Side-chain variants of a minibinder against a DUF6922 domain-containing protein

The site on this DUF6922 domain-containing protein from Bacteroidota posed a problem of mixed chemistry. Aromatic and aliphatic side chains offered a nonpolar surface to cover, but they lay among charged residues and loop backbone groups, which are costly to bury without polar partners. The binder was a 78-residue helical minibinder. All structures were predicted, and every binding outcome was computed from them rather than measured.

Target sequence: MSSYFNFIDTKALDKKIRSGEFPFSQKLFWDTAVEKIDLKKNQRYIIERVLTRGFLEDFYMLLQIYTTTEIKEALLKSKELDPKTINFCSNYFNIPKQEMHASSFYN

Starting binder sequence: QSRMERLAEELEELLKRYEKVAKKLEGVSFQGIMQIVVPIKKAGKDADLLEKYVEELRELVEAYEKRLAKVEAAEEGQ

Predicted starting complex, target first:
């Protein structure tokens, strides 16, 4: 009913999750070797990069891999979000903008 | 053909065009399409709201198609 992902190949993406392959576009992580990225240890880093720069498939994968709580916690604490990302995430995740630490940099 | 049916047909066409152009453009963020698709789903049967967001989608797709044309022209012009 509420699938915003109807026009992409979610079956292929679900398969990728089960394969153990790194689930996100490697281009998002230009400053780090992908094999050094740990999905649990580095979850705020991953969440920030996907939400600011990711493709639609990366956003889908983010929602499959992390809980809403984990995503919201990263959004509250992050200093790396731009105004467009703050606006989108506030609306999508139902978070008041003033609760996001990054919003203090933009009035 | 009703207004809602015309809007739904245009929406479907625009989403197909988006998928084609997005696959050819590297670095296209998901935020742009989601900022339109989420309100479209929430609009339900409100034709005025649906038309507004279909127009926004058309503008986005046309902008991406223009960007792709520039990239392809630059690759040829060398």
């Amino acid at each position: 009913m509420s699938s915003y992902f109807n026009f992409i190949d979610t079956k292929a993406l679900d398969k990728k999750i089960r394969s153990g392959e790194f689930p996100f576009s490697q281009k998002l992580f230009w400053d780090t070797a992908v094999e050094k990225i740990d999905l649990k240890k580095n979850q705020r880093y991953i969440i920030e990069r996907v939400l600011t720069r990711g493709f639609l498939e990366d956003f889908y994968m983010l929602l499959q891999i992390y809980t809403t709580t984990e995503i919201k916690e990263a959004l509250l604490k992050s200093k790396e979000l731009d105004p467009k990302t703050i606006n989108f995430c506030s609306n999508y995740f139902n978070i008041p903008k003033q609760e996001m630490h990054a919003s203090s940099f933009y009035n | 053909q009703s207004r809602m049916e015309r809007l739904a047909e245009e929406l479907e066409e625009l989403l197909k065009r988006y998928e084609k152009v997005a696959k050819k453009l590297e670095g296209v963020s998901f935020q742009g399409i989601m900022q339109i698709v989420v309100p479209i789903k929430k609009a339900g049967k409100d034709a005025d709201l649906l038309e507004k967001y279909v127009e926004e989608l058309r503008e986005l797709v046309e902008a991406y198609e223009k960007r792709l044309a520039k990239v392809e022209a630059a690759e040829e012009g060398q």

In the starting model, binder helix 2 supplied most of the interface. Its F30 lay among target L51, G54, F55, L56, F59 and F88, and its Q31 formed hydrogen bonds to target T85 and the L51 backbone. Binder M34, V37, V38 and K41 gathered around target Y4. On helix 1, binder L15 and Y18 rested against target F7, while binder E26, in a loop, formed a salt bridge with target K27.

Trial 1. The mutation I33A, in helix 2, greatly improved predicted affinity over the starting design. Binder I33 had only grazed target F7, and alanine made no lasting contact. Elsewhere, binder Y18 left target F7, but binder L15 reached target L56, and binder E19 gained contact with target F55 and a hydrogen bond to the L56 backbone. The smaller side chain may have let helix 1 settle differently against the target. This variant became the running best.

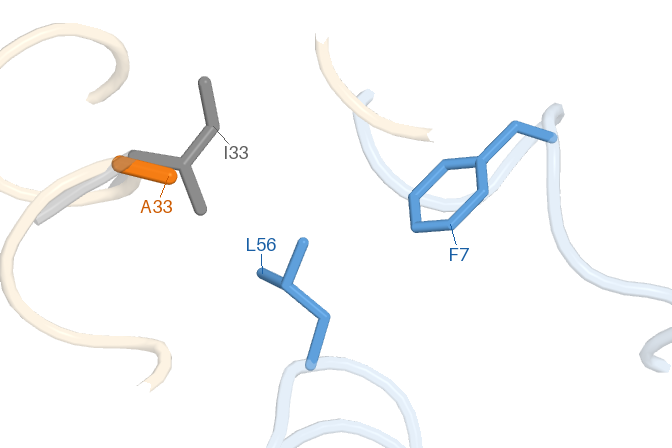
I33A is shown with target F7 and L56, with the old side chain in gray, the new one in orange and target residues in blue. The close-ups each come from a single predicted structure, whose polar contacts are dashed; the discussion ignores those that don't recur across predictions.

Trial 2. L15F, in helix 1, was expected to weaken binding sharply and was not kept. Leucine had touched target Y4, F7 and L56, whereas phenylalanine met only F7. Binder E19 lost target F55 and its hydrogen bond to the target E57 backbone, and binder M34 lost target F59. The rigid ring probably fitted poorly enough to disturb the surrounding interface.

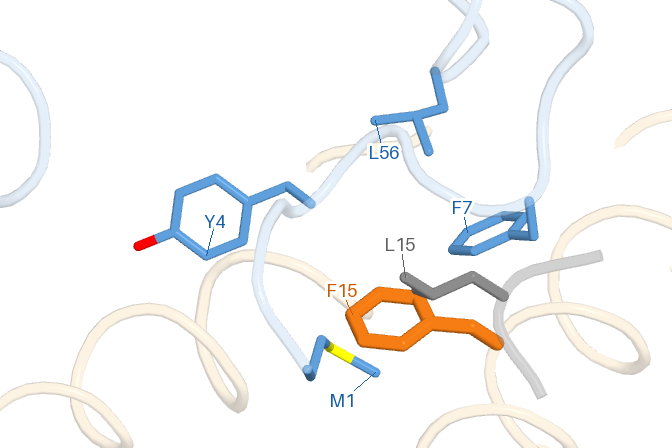
L15F is shown with target M1, Y4, F7 and L56.

Trial 3. In the model, F30L in helix 2 appeared to leave the binder far worse at binding, so the running best stood. Binder F30 had nestled among target L51, F55, L56, F59 and F88, with a main-chain hydrogen bond to target G54. The leucine variant could not be placed reliably, leaving its contacts unknown. A smaller, nonaromatic side chain plausibly matched this hydrophobic pocket less well.

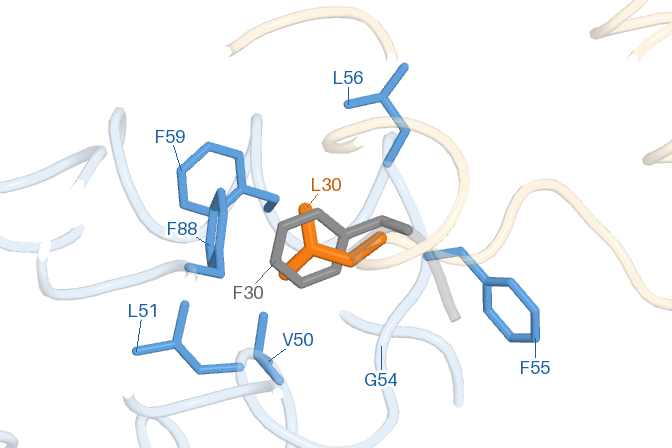
F30L is shown among target L51, G54, F55, L56, F59 and F88.

Trial 4. L15T greatly lowered predicted affinity and was set aside. Threonine kept target F7 but gave up Y4 and L56, and binder E19 again lost target F55 and its bond to the E57 backbone. A short, partly polar side chain seemed a poor substitute for leucine on this nonpolar patch.

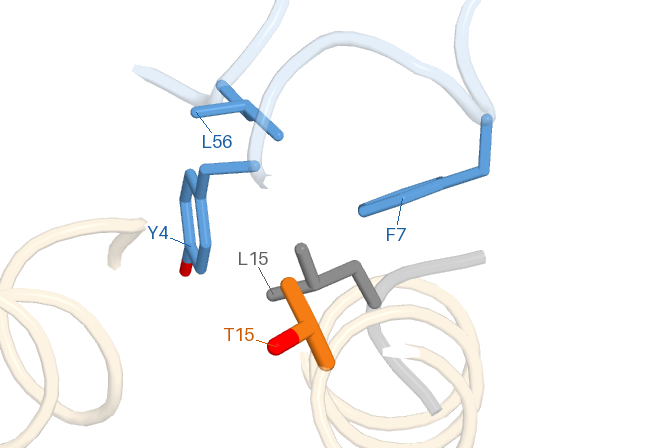
L15T is shown beside target Y4, F7 and L56.

Trial 5. E19L, in helix 1, was expected to weaken binding substantially, and the running best was retained. Glutamate had lain against target F55 and L56 and accepted hydrogen bonds from the backbone of L56 and E57, despite the nearby negative charge of E57. Leucine touched target F7 and L56, but its side chain could form no such bonds. Binder L15 and M34 also lost target L56, and binder A22 lost target F55. New contacts from binder Q35 and V38 to target K84, F88 and N91 apparently did not compensate.

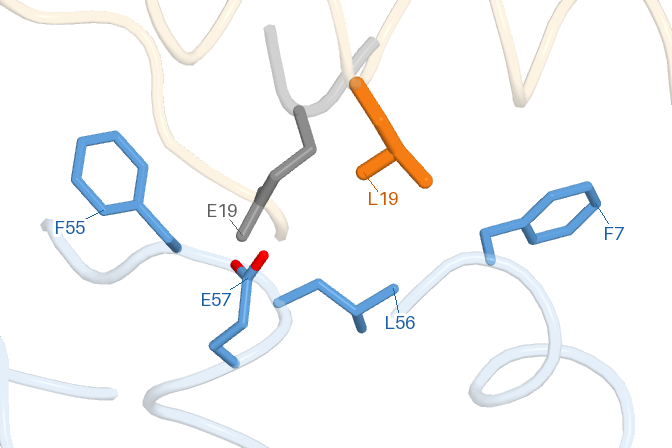
E19L is shown with target F7, F55, L56 and E57.

Trial 6. As modelled, L15I left the binder much worse at binding and was dropped. Isoleucine held target F7 but not Y4 or L56, and binder E19 lost its bond to the target E57 backbone. Because isoleucine matches leucine in size but branches closer to the main chain, the result suggested that shape mattered here as well as hydrophobicity.

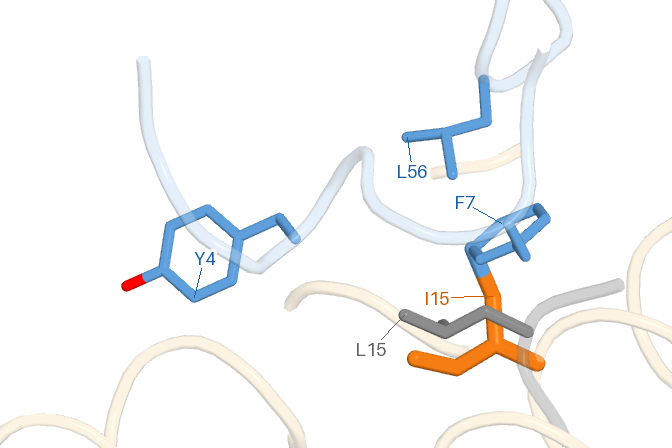
L15I is shown against target Y4, F7 and L56.

Trial 7. M4F, early in helix 1, left predicted affinity about the same and was not carried forward. Methionine had only brushed target M1, and phenylalanine made firmer contact with it, while binder L15 lost target L56. Packing against a chain terminus, which is often mobile, may have offered little, or the gain and loss may have cancelled.

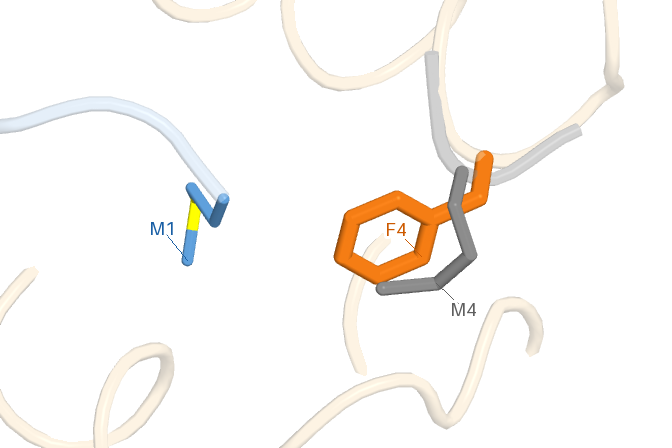
M4F is shown next to target M1.

Trial 8. F30H was expected to weaken binding severely, leaving the running best unchanged. No dependable bound arrangement emerged to compare with that of phenylalanine among target L51, F55, L56, F59 and F88. Histidine retains a flat ring but is smaller and more polar, which probably suited these nonpolar surroundings badly.

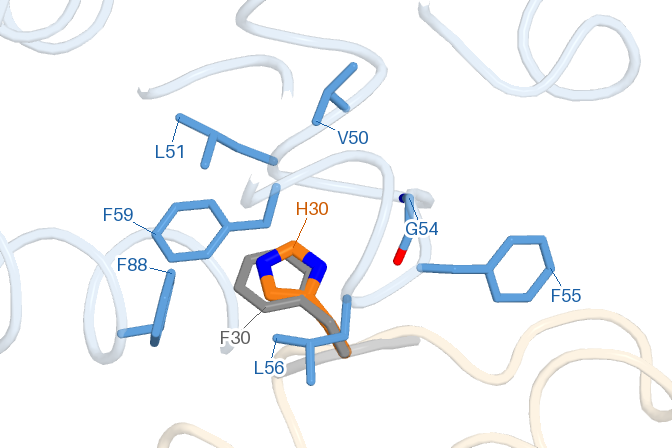
F30H is shown among target L51, G54, F55, L56, F59 and F88.

Trial 9. In the model, L11V in helix 1 appeared to make the binder better at binding. Leucine had made no consistent contact, whereas valine rested on target F7, although binder M34 and V37 lost target Y4. The compact side chain may have helped helix 1 sit against the aromatic ring of target F7. L11V joined I33A in the running best.

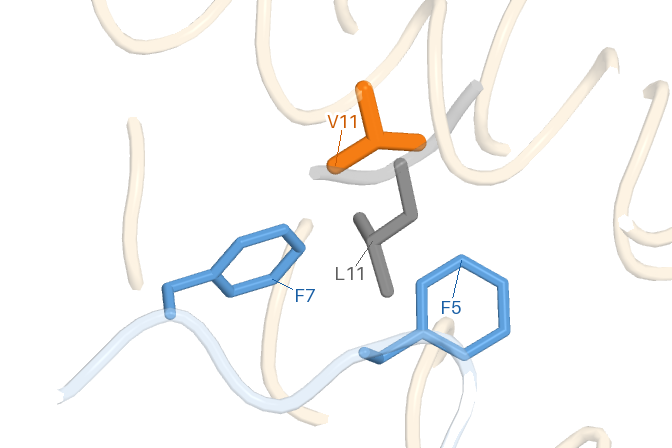
L11V is shown with target F5 and F7.

Trial 10. E12N in helix 1 and L50K in helix 3 together improved predicted affinity. Binder E12 had leaned on target F7, whereas N12 touched target Y4 and N6 and formed hydrogen bonds to the backbone of N6 and F7. Binder position 50 exchanged packing against target F5 for a hydrogen bond to target Y4. Both mutations supplied polar partners to this target loop, but neither could be credited alone. Both entered the running best.

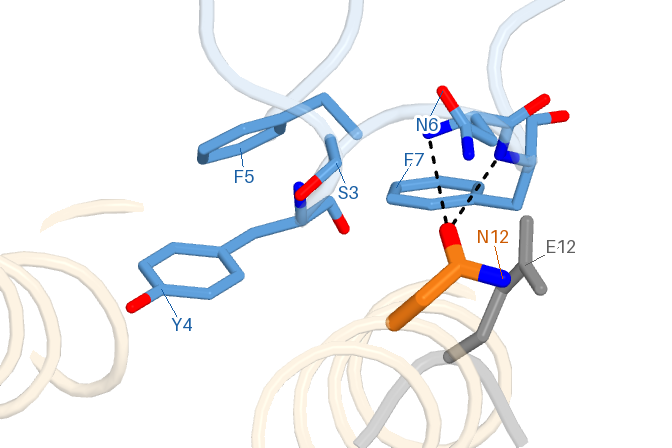
E12N is shown along target S3, Y4, F5, N6 and F7.

Trial 11. L15W was expected to weaken binding greatly and was not adopted. Leucine now contacted target Y4, F5, F7 and L56, and tryptophan preserved all but F5. However, binder N12 lost target N6 and its bond to the F7 backbone, and binder E19 lost target F55. The bulky indole probably occupied the patch at the expense of its neighbours.

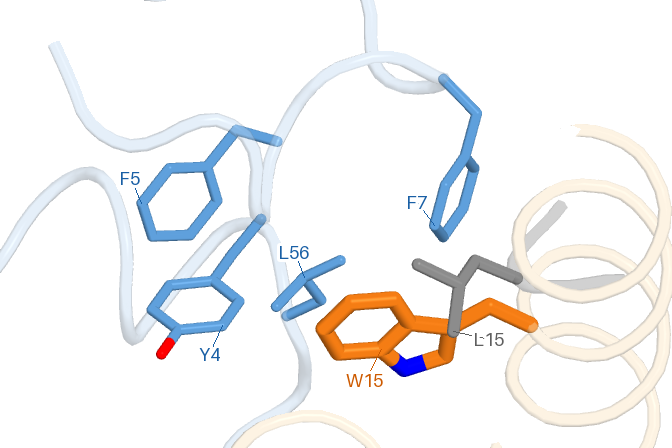
L15W is shown with target Y4, F5, F7 and L56.

Trial 12. As modelled, K50T left the binder no better or worse at binding, and the running best kept lysine. Threonine gave up the hydrogen bond to target Y4 and found no stable contact in its place. That bond therefore seemed to contribute little.

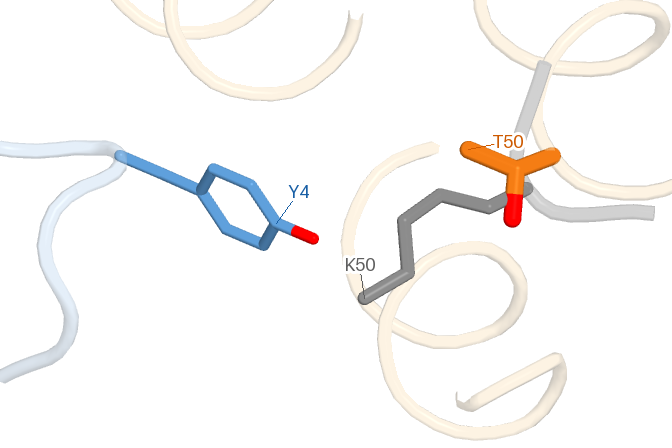
K50T is shown near target Y4.

Trial 13. K41R, in helix 2, left predicted affinity essentially unchanged and was not retained. Arginine lay against target Y4 as lysine had. Both residues carry a positive charge on a long, flexible chain, which likely made them interchangeable beside the ring.

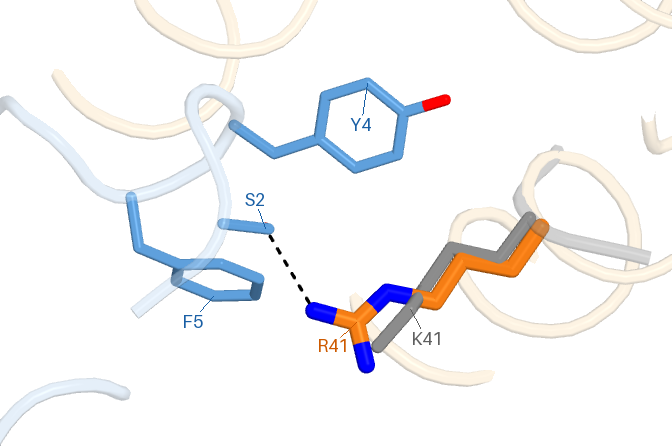
K41R is shown with target S2, Y4 and F5.

Trial 14. Q31N, in helix 2, was expected to weaken binding, so glutamine stayed. Asparagine preserved the hydrogen bonds to target T85 and the L51 backbone, still touched target F88 and added K84. Binder S29 also gained a bond to the target T52 backbone. However, binder N12 lost its bond to target F7, binder L15 lost target L56, and binder M34 lost target F59. Maintaining the same bonds with a shorter amide may have shifted the binder.

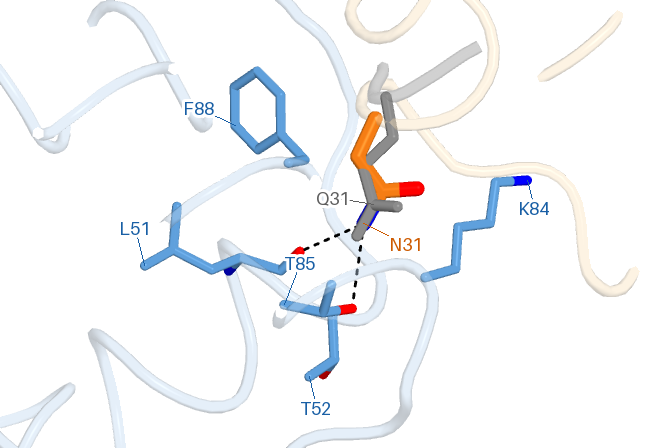
Q31N is shown with target L51, T52, K84, T85 and F88.

Trial 15. In the model, E19N and K23W, both in helix 1, left the binder far worse at binding, and neither was kept. Binder N19 retained target F7, L56 and the L56 backbone bond, but lost F55 and bonded to the E57 side chain instead of its backbone. Binder W23 stayed on target F55 without the salt bridge that lysine had made to target E57. Either the shorter reach at position 19 or the lost charge pair could have contributed.

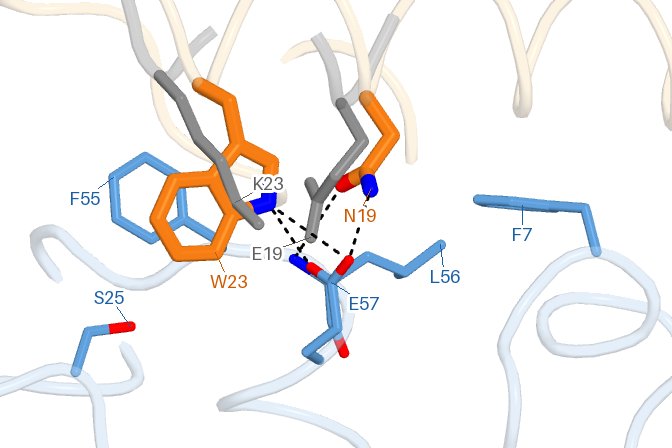
E19N and K23W are shown with target F7, F55, L56 and E57.

Trial 16. L15Y and F30W together sharply reduced predicted affinity, and the running best stood. The variant's position on the target was too uncertain for contacts to be assigned. Larger rings may have crowded the sites that leucine and phenylalanine had occupied around target L56, but the effects of the two mutations could not be separated.

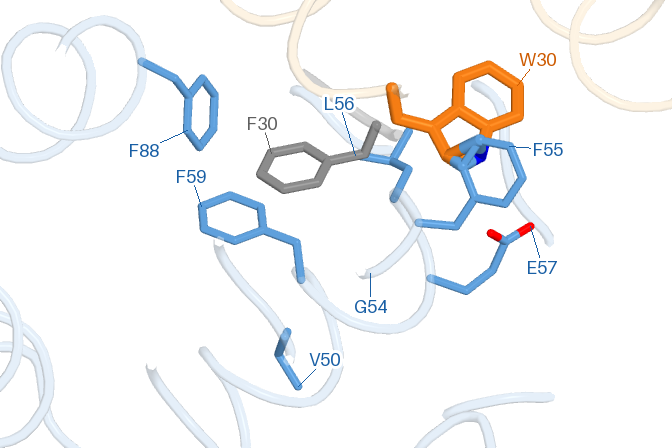
F30W is shown among target G54, F55, L56, F59 and F88.

Trial 17. N12D and K16V, both in helix 1, were expected to leave binding about as it was and were not carried forward. Aspartate only skimmed target N6 and F7, losing asparagine's backbone hydrogen bonds and its contact with target Y4. Valine touched target F7 as lysine had, and binder L15 lost target L56. The contacts did not explain why these losses were tolerated.

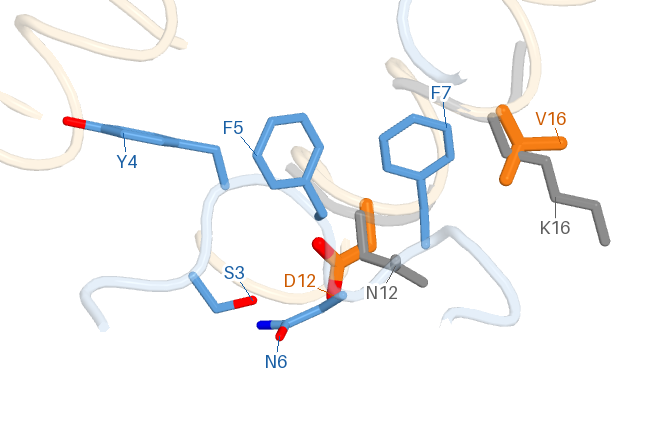
N12D and K16V are shown along target S3, Y4, F5, N6 and F7.

The best design overall was that of trial 10, which carried L11V, E12N, I33A and L50K and was predicted to bind far better than the start.

Final binder sequence: QSRMERLAEEVNELLKRYEKVAKKLEGVSFQGAMQIVVPIKKAGKDADLKEKYVEELRELVEAYEKRLAKVEAAEEGQ

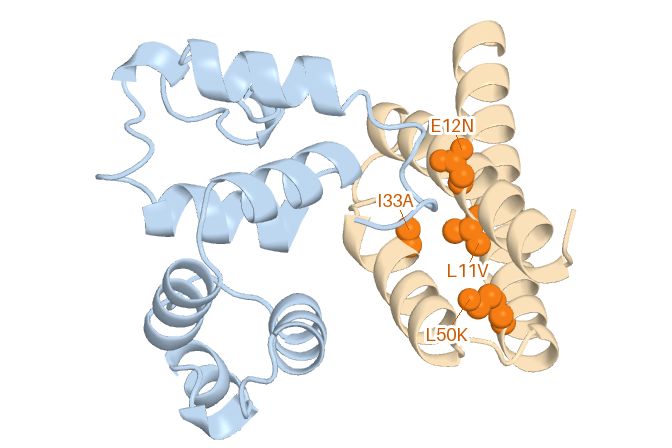
The final complex is shown with the target in pale blue, the binder in pale orange and the side chains that differ from the start as orange spheres.

The predictions favored closely fitted hydrophobic side chains bordered by polar groups that reached the target backbone. Binder position 30 needed phenylalanine in the pocket lined by target L51, F55, L56, F59 and F88, where neither leucine nor histidine could replace it. Binder position 15 needed leucine against target Y4, F5, F7 and L56, with aromatic and beta-branched residues to be avoided. Binder M34 spanned both patches, although it was never varied.

Around this core, the models preferred glutamate at binder position 19, bonded to the backbone of target L56 and E57, and glutamine at position 31, bonded to target L51 and T85. Making the former nonpolar or shortening the latter lowered predicted affinity. Binder K23 paired with target E57, but its value was not tested alone. Smaller side chains were favored at binder positions 33 and 11, namely alanine and valine. Asparagine at position 12 and lysine at position 50 helped as a pair, though neither appeared indispensable, and the mutations at binder positions 4 and 41 offered no predicted gain.